The target is a small bacterial protein containing a DUF2949 domain. Its binding site is mostly helical, with a hydrophobic patch bordered by charged side chains and a short loop. The binder was an antibody Fv, with its heavy chain (HC) and light chain (LC) each numbered sequentially. Every structure and binding effect described here was computed, not measured.

Target sequence: MNNYVSREMIIYLFNVLGLDESTIELGIKLSLKNNTPLPILLWSYGMLTIEELDKLYSFLFQKMD

Starting Fv: VH: QVQLVQSGAEVKKPGSSVKVSCKASGGSFRDFGISWVRQAPGQGLEWMGWIIPIIGHTNYAQKFQGRVIITADESSNTAYMELNSLKSEDTAVYYCAKLNLPNEYTISDYNRNTLDIWGQGTMVTVSS VL: DIVLTQTPLSLPVSLGDQASISCRSSQSLLQSDGNSYLHWYLQKPGQSPKLLIYKVSNRFSGVPDRFSGSGSGTDFTLKISRVEAEDLGVYFCSQGGNTSPYTFGAGTKLELK

In silico complex, binder last:
């Protein structure tokens, strides 16, 4: 695992934001291929709204503390 | 293999509270969550709520909202369910169960959000 | 909340019989990923529940192939091709997606005639 994809991202996307498994799996593949953070990649493909992206990054920044 | 061991039986008076513990071994709260399910004598299963410790996320059944507090201590690998303002109808066996979570290796392999491993149950009796 | 209605509530059988248990959901369980998050648990007398079938038709590890699940939308079925003594107990269907609250059916007691 690298800094583009984390377990916390995956669990938040799945259990909080409600993205399905196949969307997350595709997002992971594309994130690693394109060297783009998973949340940003999903947002750019229209799989997250800007509001959902903001919620996820707010959570991740709090977790870093 | 993950195992869940719960605290012992309790007898409580109406209006009091109970806090049941659920200690996990063979796995880390980074990898799974804990659901709480109860069963009144001779009755079916009733989901109370979950906690996903790695992200600090709780979700409670509407029936228990305001009376139940589910917490986890990652350092001791122990989850807790506290039920307040006990009534006789809260007499039940209380189970914790392992909530499967996705990760980067098993996103497509999954009995996810199933309750695959259950604790032995904790009988809570509420009587005057 | 999604209500799951199980029928029958009691199912008396002889060993070797085929058994069929129905679970009906108050609304469709089909998610955008094409999966229905409908699961089956077995609780044997004096034991904790154990996962049997997940996502309609997938047998959990160690579950014999005499157990099968089927269904779609709102109607789901658990079948046991030949009932054995170890299969006796109470069967629960449940639903719970990635964010949805879990609910359980009332249970079906599989018992000897």
């Amino acid at each position: 695992m690298n800094n583009y994809v984390s377990r916390e991202m995956i669990i938040y996307l799945f259990n909080v934001l409600g993205l399905d498994e196949s969307t997350i799996e595709l997002g992971i593949k594309l994130s690693l291929k394109n060297n783009t953070p998973l949340p940003i990649l999903l947002w750019s493909y229209g799989m997250l709204t800007i509001e959902e992206l903001d919620k996820l990054y707010s959570f991740l920044f709090q977790k870093m503390d | 293999q993950v195992q869940l061991v719960q605290s012992g039986a309790e007898v409580k008076k109406p209006g009091s509270s109970v806090k049941v513990s659920c200690k996990a071994s063979g796995g880390s709260f980074r990898d799974f969550g804990i659901s709480w399910v109860r069963q009144a004598p001779g009755q079916g299963l009733e989901w109370m709520g979950w906690i996903i410790p790695i992200i600090g996320h709780t979700n409670y059944a509407q029936k228990f909202q305001g009376r139940v507090i589910i917490t986890a201590d990652e350092s001791s690998n122990t989850a807790y369910m506290e039920l307040n303002s006990l009534k006789s109808e809260d007499t039940a066996v209380y189970y914790c169960a392992k909530l499967n979570l996705p990760n980067e290796y098993t996103i497509s392999d999954y009995n996810r959000n199933t309750l695959d491993i259950w604790g032995q149950g904790t009988m809570v009796t509420v009587s005057s | 909340d999604i209500v799951l209605t199980q029928t029958p509530l009691s199912l008396p059988v002889s060993l070797g019989d085929q058994a069929s248990i129905s679970c009906r959901s108050s609304q469709s369980l089909l998610q955008s990923d094409g999966n229905s998050y409908l699961h089956w648990y077995l609780q044997k007398p004096g034991q904790s529940p154990k996962l049997l079938i997940y996502k309609v038709s997938n047998r959990f590890s160690g579950v014999p192939d005499r157990f099968s699940g089927s269904g779609s939308g709102t109607d789901f079925t658990l079948k046991i091709s030949r009932v054995e003594a170890e299969d006796l107990g109470v069967y629960f269907c449940s639903q719970g997606g990635n964010t949805s609250p879990y609910t359980f059916g009332a249970g079906t007691k599989l018992e000897l005639k």

Each round tested one or more swaps against the reference, meaning the best design up to that point.

Round 1 made the swap HC R112L in CDR-H3, where the arginine had packed against target Phe14 and Glu21 and formed a salt bridge with the latter. The variant was predicted to bind better and became the reference. Leucine kept both packing contacts, while LC Tyr37 gained contact with Phe14 and LC Asp33 hydrogen-bonded to the target backbone at Glu21 and Ser22. A compact hydrophobic side chain may have let the light chain settle closer, outweighing the lost salt bridge.

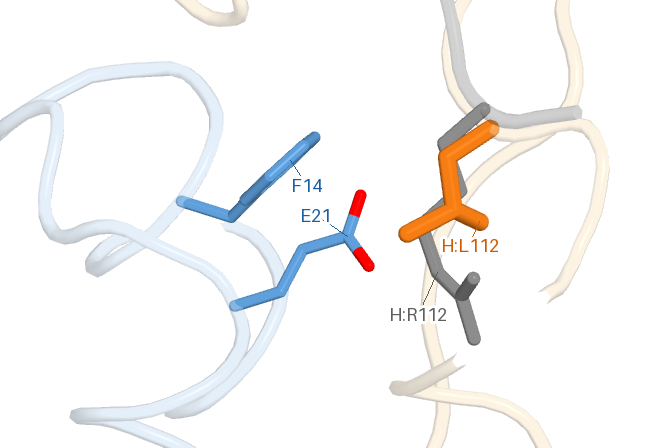
HC R112L beside target Phe14 and Glu21, with the old side chain in gray, the new one in orange and target residues in blue. Dashes in these pictures mark polar contacts in a single prediction; the text goes by what most predictions agree on, which may be fewer bonds.

Round 2 tried HC P102N, replacing a CDR-H3 proline that rested on target Ile10, Ile11 and Phe14. Predicted binding worsened sharply. Asparagine held on to Ile10 alone, and contacts with target Arg7 and Glu25 were lost elsewhere. A polar amide probably suited this greasy patch poorly, and the loop may also have missed proline's rigidity.

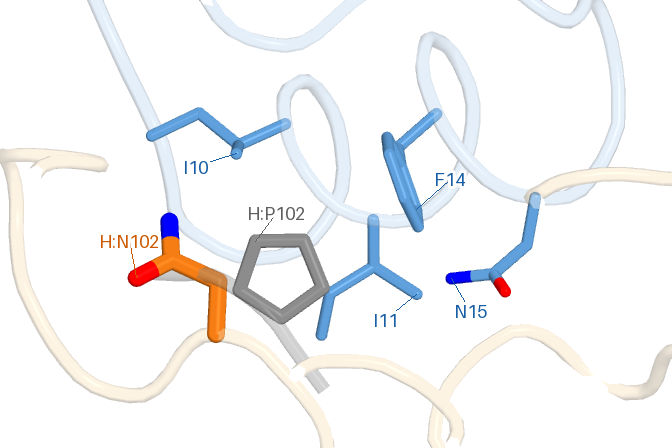
HC P102N with target Ile10, Ile11, Phe14 and Asn15.

Round 3 combined HC D109E, Y110F and L112F. Of the old residues, only Leu112 had steady contacts, with target Phe14 and Glu21. This variant was expected to bind less tightly than the reference. Glu109 found no partner, Phe110 just grazed Glu21, and Phe112 packed only on Phe14. LC Tyr37 also lost a hydrogen bond to Glu21. Crowding is plausible, though no single swap could be blamed.

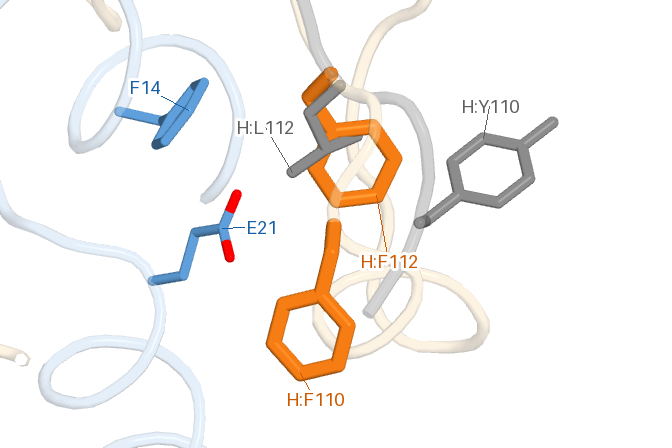
HC L112F and Y110F near target Phe14 and Glu21.

Round 4 tested HC L101N, at a CDR-H3 leucine that lay against target Ile11. Compared with the reference, it produced much looser binding in the model. Asparagine only brushed Ile11 and Asn15, and neighbouring HC Pro102 lost contact with Phe14. The leucine seemed to provide hydrophobic cover for Ile11 while helping to position the loop.

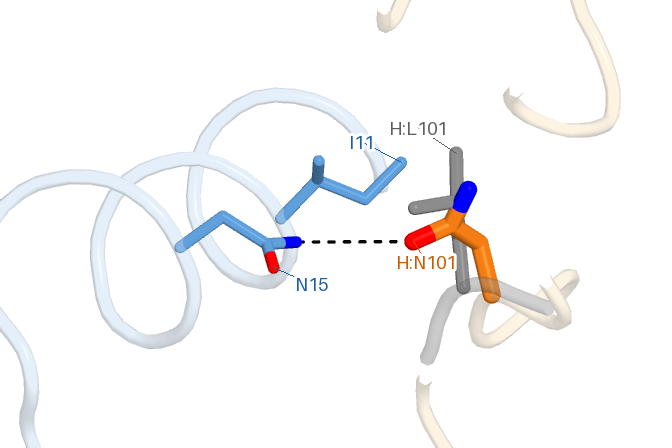
HC L101N with target Ile11 and Asn15.

Round 5 brought together HC I52M, P102Y and I107H. Ile52 in CDR-H2 had touched target Asn15, Pro102 the hydrophobic patch, and Ile107 target Glu21, Ile24 and Glu25. The set appeared highly detrimental to predicted binding. The complex could not be modelled with confidence, so there were no new contacts to interpret. Tyrosine may have been too bulky for the proline's place, but that was not tested alone.

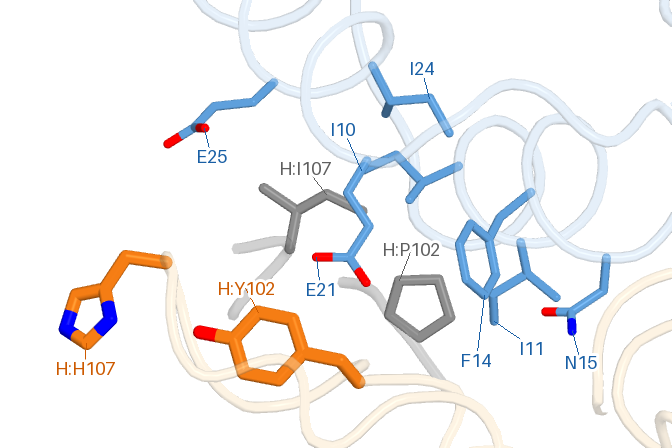
HC P102Y and I107H laid onto the earlier design's pose, with target Ile10, Ile11, Phe14, Asn15, Glu21, Ile24 and Glu25.

Round 6 paired HC I107K with LC K55Y. Ile107 had packed along target Glu21, Ile24 and Glu25, and Lys55 in CDR-L2 had formed a salt bridge with Glu21. The pair greatly weakened predicted affinity. Lys107 made a salt bridge with Glu25 but left Ile24, while Tyr55 scarcely reached Glu21. The new charge pair apparently could not make up for the lost packing and the old salt bridge.

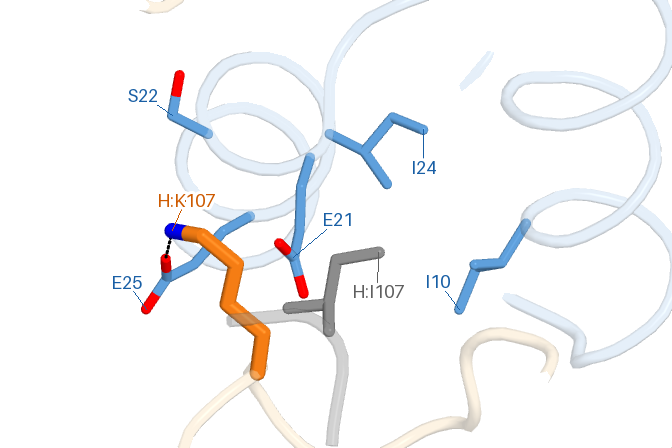
HC I107K with target Ile10, Glu21, Ser22, Ile24 and Glu25.

Round 7 made HC N103Y, where the CDR-H3 asparagine had leaned on target Arg7. The modelled interface bound worse. Tyrosine still packed there, and new backbone hydrogen bonds to Arg7 appeared. However, HC Arg30 lost its salt bridge with target Glu8, and LC Asn98 lost hydrogen bonds to Phe14 and Asn15. The larger ring may have shifted the whole Fv, gaining at one edge and paying elsewhere.

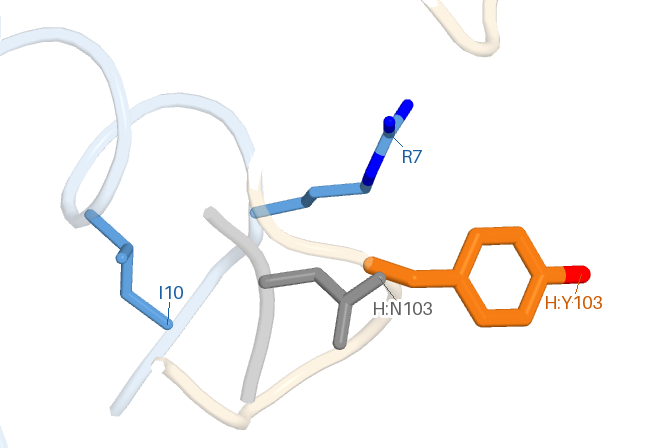
HC N103Y beside target Arg7 and Ile10.

Round 8 combined HC S108P and D109Y with LC Q31R. Ser108 had hydrogen-bonded to target Glu25, while the other two had no steady contacts. Predicted binding improved, and all three swaps were carried forward. Pro108 hardly touched Glu25, but Tyr109 packed on Glu21 and Glu25 and made a backbone hydrogen bond to the latter. LC Arg31 formed a salt bridge with target Asp20 and a hydrogen bond to the Gly18 backbone. HC Ile107 moved from Glu21 and Ile24 to Ile28. Removing a negative charge and adding a positive one likely suited this acidic flank, though the credit belonged to the set.

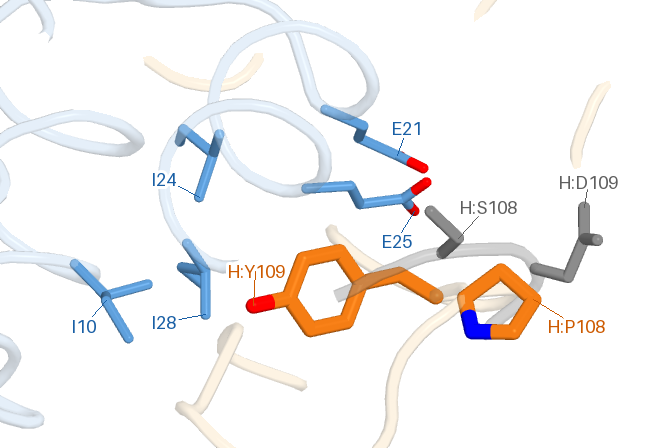
HC D109Y and S108P with target Ile10, Glu21, Ile24, Glu25 and Ile28.

Round 9 tried HC L101Y with LC D33E and Y37F. Leu101 had covered target Ile11, Asp33 had contacted the stretch from Asp20 to Ser22, and Tyr37 had packed on and hydrogen-bonded to Glu21. The variant was predicted to bind far less tightly than the reference. Tyr101 stayed on Ile11, but HC Pro102 lost that contact. Glu33 hydrogen-bonded to Ser22 yet gave up its packing, and Phe37, lacking a hydroxyl, touched Phe14 instead of Glu21. Even conservative swaps seemed able to disturb a close fit, although their separate effects were unknown.

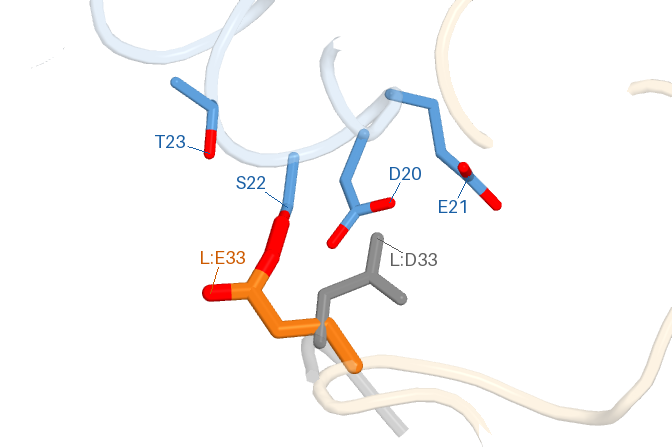
LC D33E with target Asp20, Glu21, Ser22 and Thr23.

Round 10 tested HC F32Y, I55V and L112P. Phe32 had no steady contact, Ile55 in CDR-H2 had packed on target Glu8, Ile11 and Phe59, and Leu112 on Phe14 and Glu21. Together they produced much looser computed binding than the reference. Tyr32 stayed out of contact, Val55 traded Glu8 for Tyr12, and Pro112 kept only Phe14. HC Glu104 also lost its salt bridge with target Arg7. Shorter side chains, or a proline reshaping CDR-H3, could have been responsible.

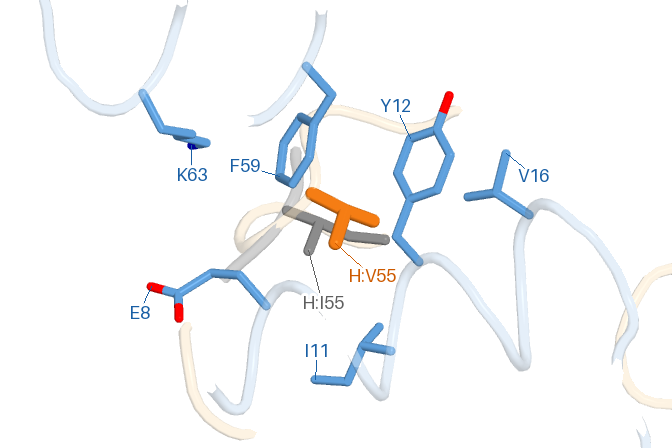
HC I55V with target Glu8, Ile11, Tyr12, Val16, Phe59 and Lys63.

Round 11 made LC S100G and Y102I, at CDR-L3 positions with no steady target contact. The pair appeared beneficial to predicted binding and joined the reference. Neither new residue engaged the target, though LC Tyr37 regained the Phe14 contact it had lost in round 8. An indirect effect on loop shape is possible, but the contacts explained little.

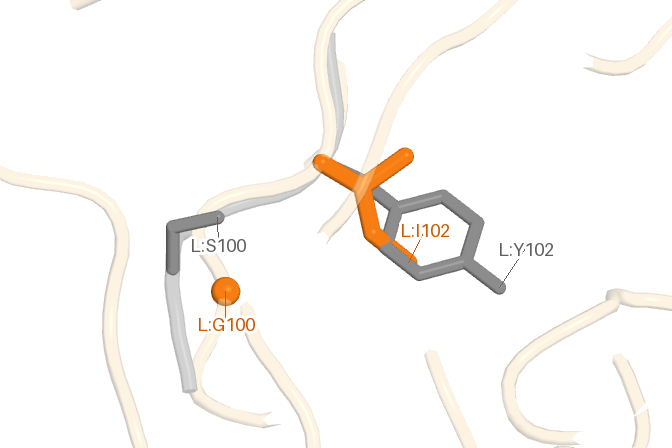
LC S100G and Y102I, with no target residue close enough to draw.

Round 12 tried HC N113R, replacing a CDR-H3 asparagine that packed on target Phe14 and hydrogen-bonded to Asn15. The swap weakened predicted affinity. Arginine kept Phe14 and formed salt bridges with Asp20 and Glu21, but the Asn15 bond disappeared, as did several heavy-chain contacts with target Arg7. Reaching for those acids may have pulled the interface out of register.

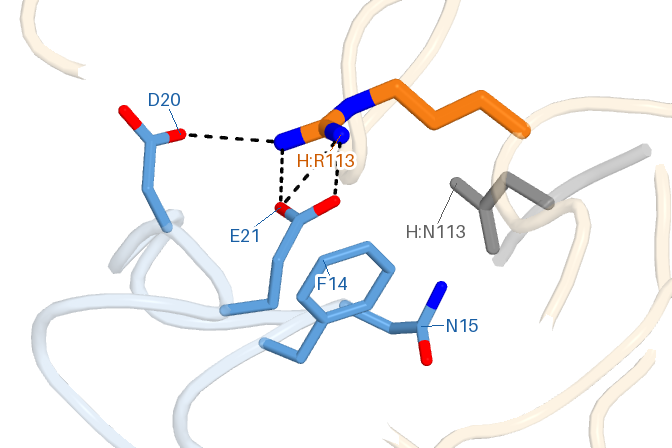
HC N113R with target Phe14, Asn15, Asp20 and Glu21.

Round 13 combined HC D31A and I52E with LC Y37S. Asp31 in CDR-H1 had formed a salt bridge with target Arg7, Ile52 had packed on Ile11 and Asn15, and Tyr37 had engaged Phe14 and Glu21. The interface was predicted to bind far worse. Ala31 made only a backbone hydrogen bond to Arg7, Glu52 placed a charge against hydrophobic Ile11, and Ser37 had no steady contact. Any of these could have contributed.

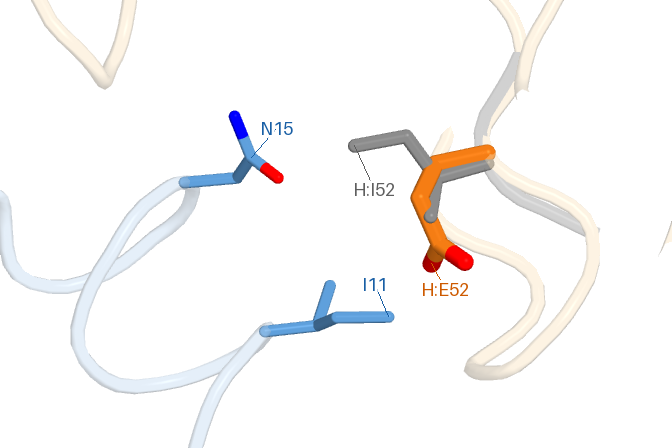
HC I52E beside target Ile11 and Asn15.

Round 14 tested HC T106N, at a CDR-H3 position with no steady target contact. Predicted binding held steady, and the reference was kept. Asparagine found no partner either, and the loss of a hydrogen bond from HC Tyr105 to target Arg7 seemed to cost little.

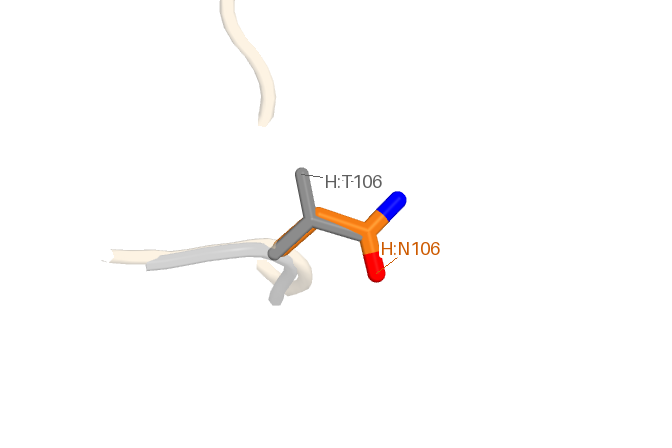
HC T106N, with no target residue near enough to show.

Round 15 made HC Y110K, at another CDR-H3 residue that did not engage the target. The variant was expected to bind about as tightly as the reference and was not adopted. The same Tyr105 bond disappeared, and lysine made no steady contact, probably sitting too far from the target's acids to benefit.

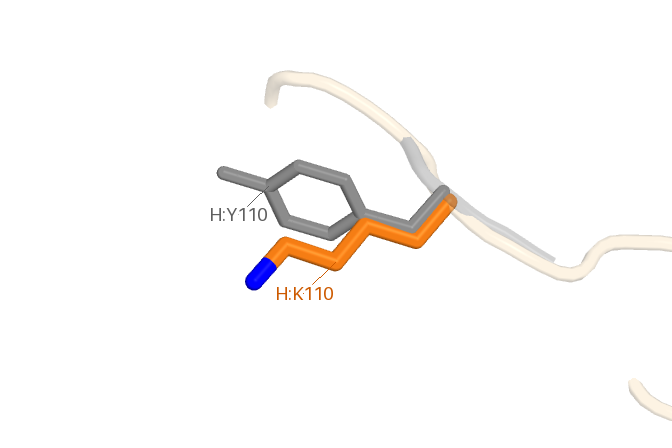
HC Y110K, with no target residue within drawing range.

Round 16 combined HC P102I and Y109N with LC R31A. Pro102 had covered target Ile10, Ile11 and Phe14, Tyr109 had lain along Glu21 and Glu25, and Arg31 had held Gly18 and Asp20. Compared with the reference, the set produced far looser predicted binding. No reliable pose emerged, so the contacts offered no explanation, though altering several anchors at once may have been too much.

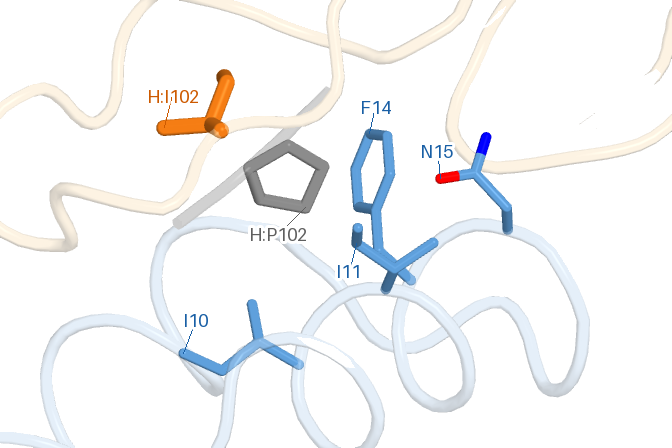
HC P102I laid onto the earlier design's pose, with target Ile10, Ile11, Phe14 and Asn15.

The best design overall came from round 11 and carried HC S108P, D109Y and R112L with LC Q31R, S100G and Y102I. It was predicted to bind far better than the starting Fv, with a confidently modelled interface.

Final Fv: VH: QVQLVQSGAEVKKPGSSVKVSCKASGGSFRDFGISWVRQAPGQGLEWMGWIIPIIGHTNYAQKFQGRVIITADESSNTAYMELNSLKSEDTAVYYCAKLNLPNEYTIPYYNLNTLDIWGQGTMVTVSS VL: DIVLTQTPLSLPVSLGDQASISCRSSQSLLRSDGNSYLHWYLQKPGQSPKLLIYKVSNRFSGVPDRFSGSGSGTDFTLKISRVEAEDLGVYFCSQGGNTGPITFGAGTKLELK

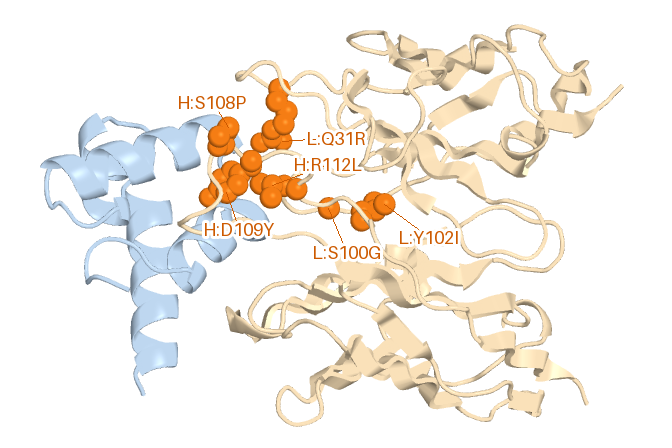
The whole final complex, with the target in pale blue, the binder in pale orange and side chains that differ from the start as orange spheres.

For this target, the predictions favor close hydrophobic cover over its Ile10, Ile11 and Phe14. HC Leu101, Pro102 and Leu112 supplied it, supported by HC Ile52 and Ile55. Asparagine at HC 101 or 102 was costly, and leucine outdid arginine at HC 112. Small amides were preferred to larger side chains at HC 103, beside target Arg7, and HC 113, beside target Asn15.

Around that core, the favored design matched the target's charges. HC Asp31 and Glu104 met target Arg7, HC Arg30 met Glu8, LC Arg31 met Asp20, and LC Lys55 met Glu21. LC Tyr37 and HC Tyr109 added packing and hydrogen bonds along the acidic flank, although most of these positions were changed only in combination or not at all. HC 106 and 110 tolerated the single swaps tried. The main things to avoid, by these predictions, are polar groups on the hydrophobic patch, extra bulk at snug positions, and new salt bridges bought at the expense of existing contacts.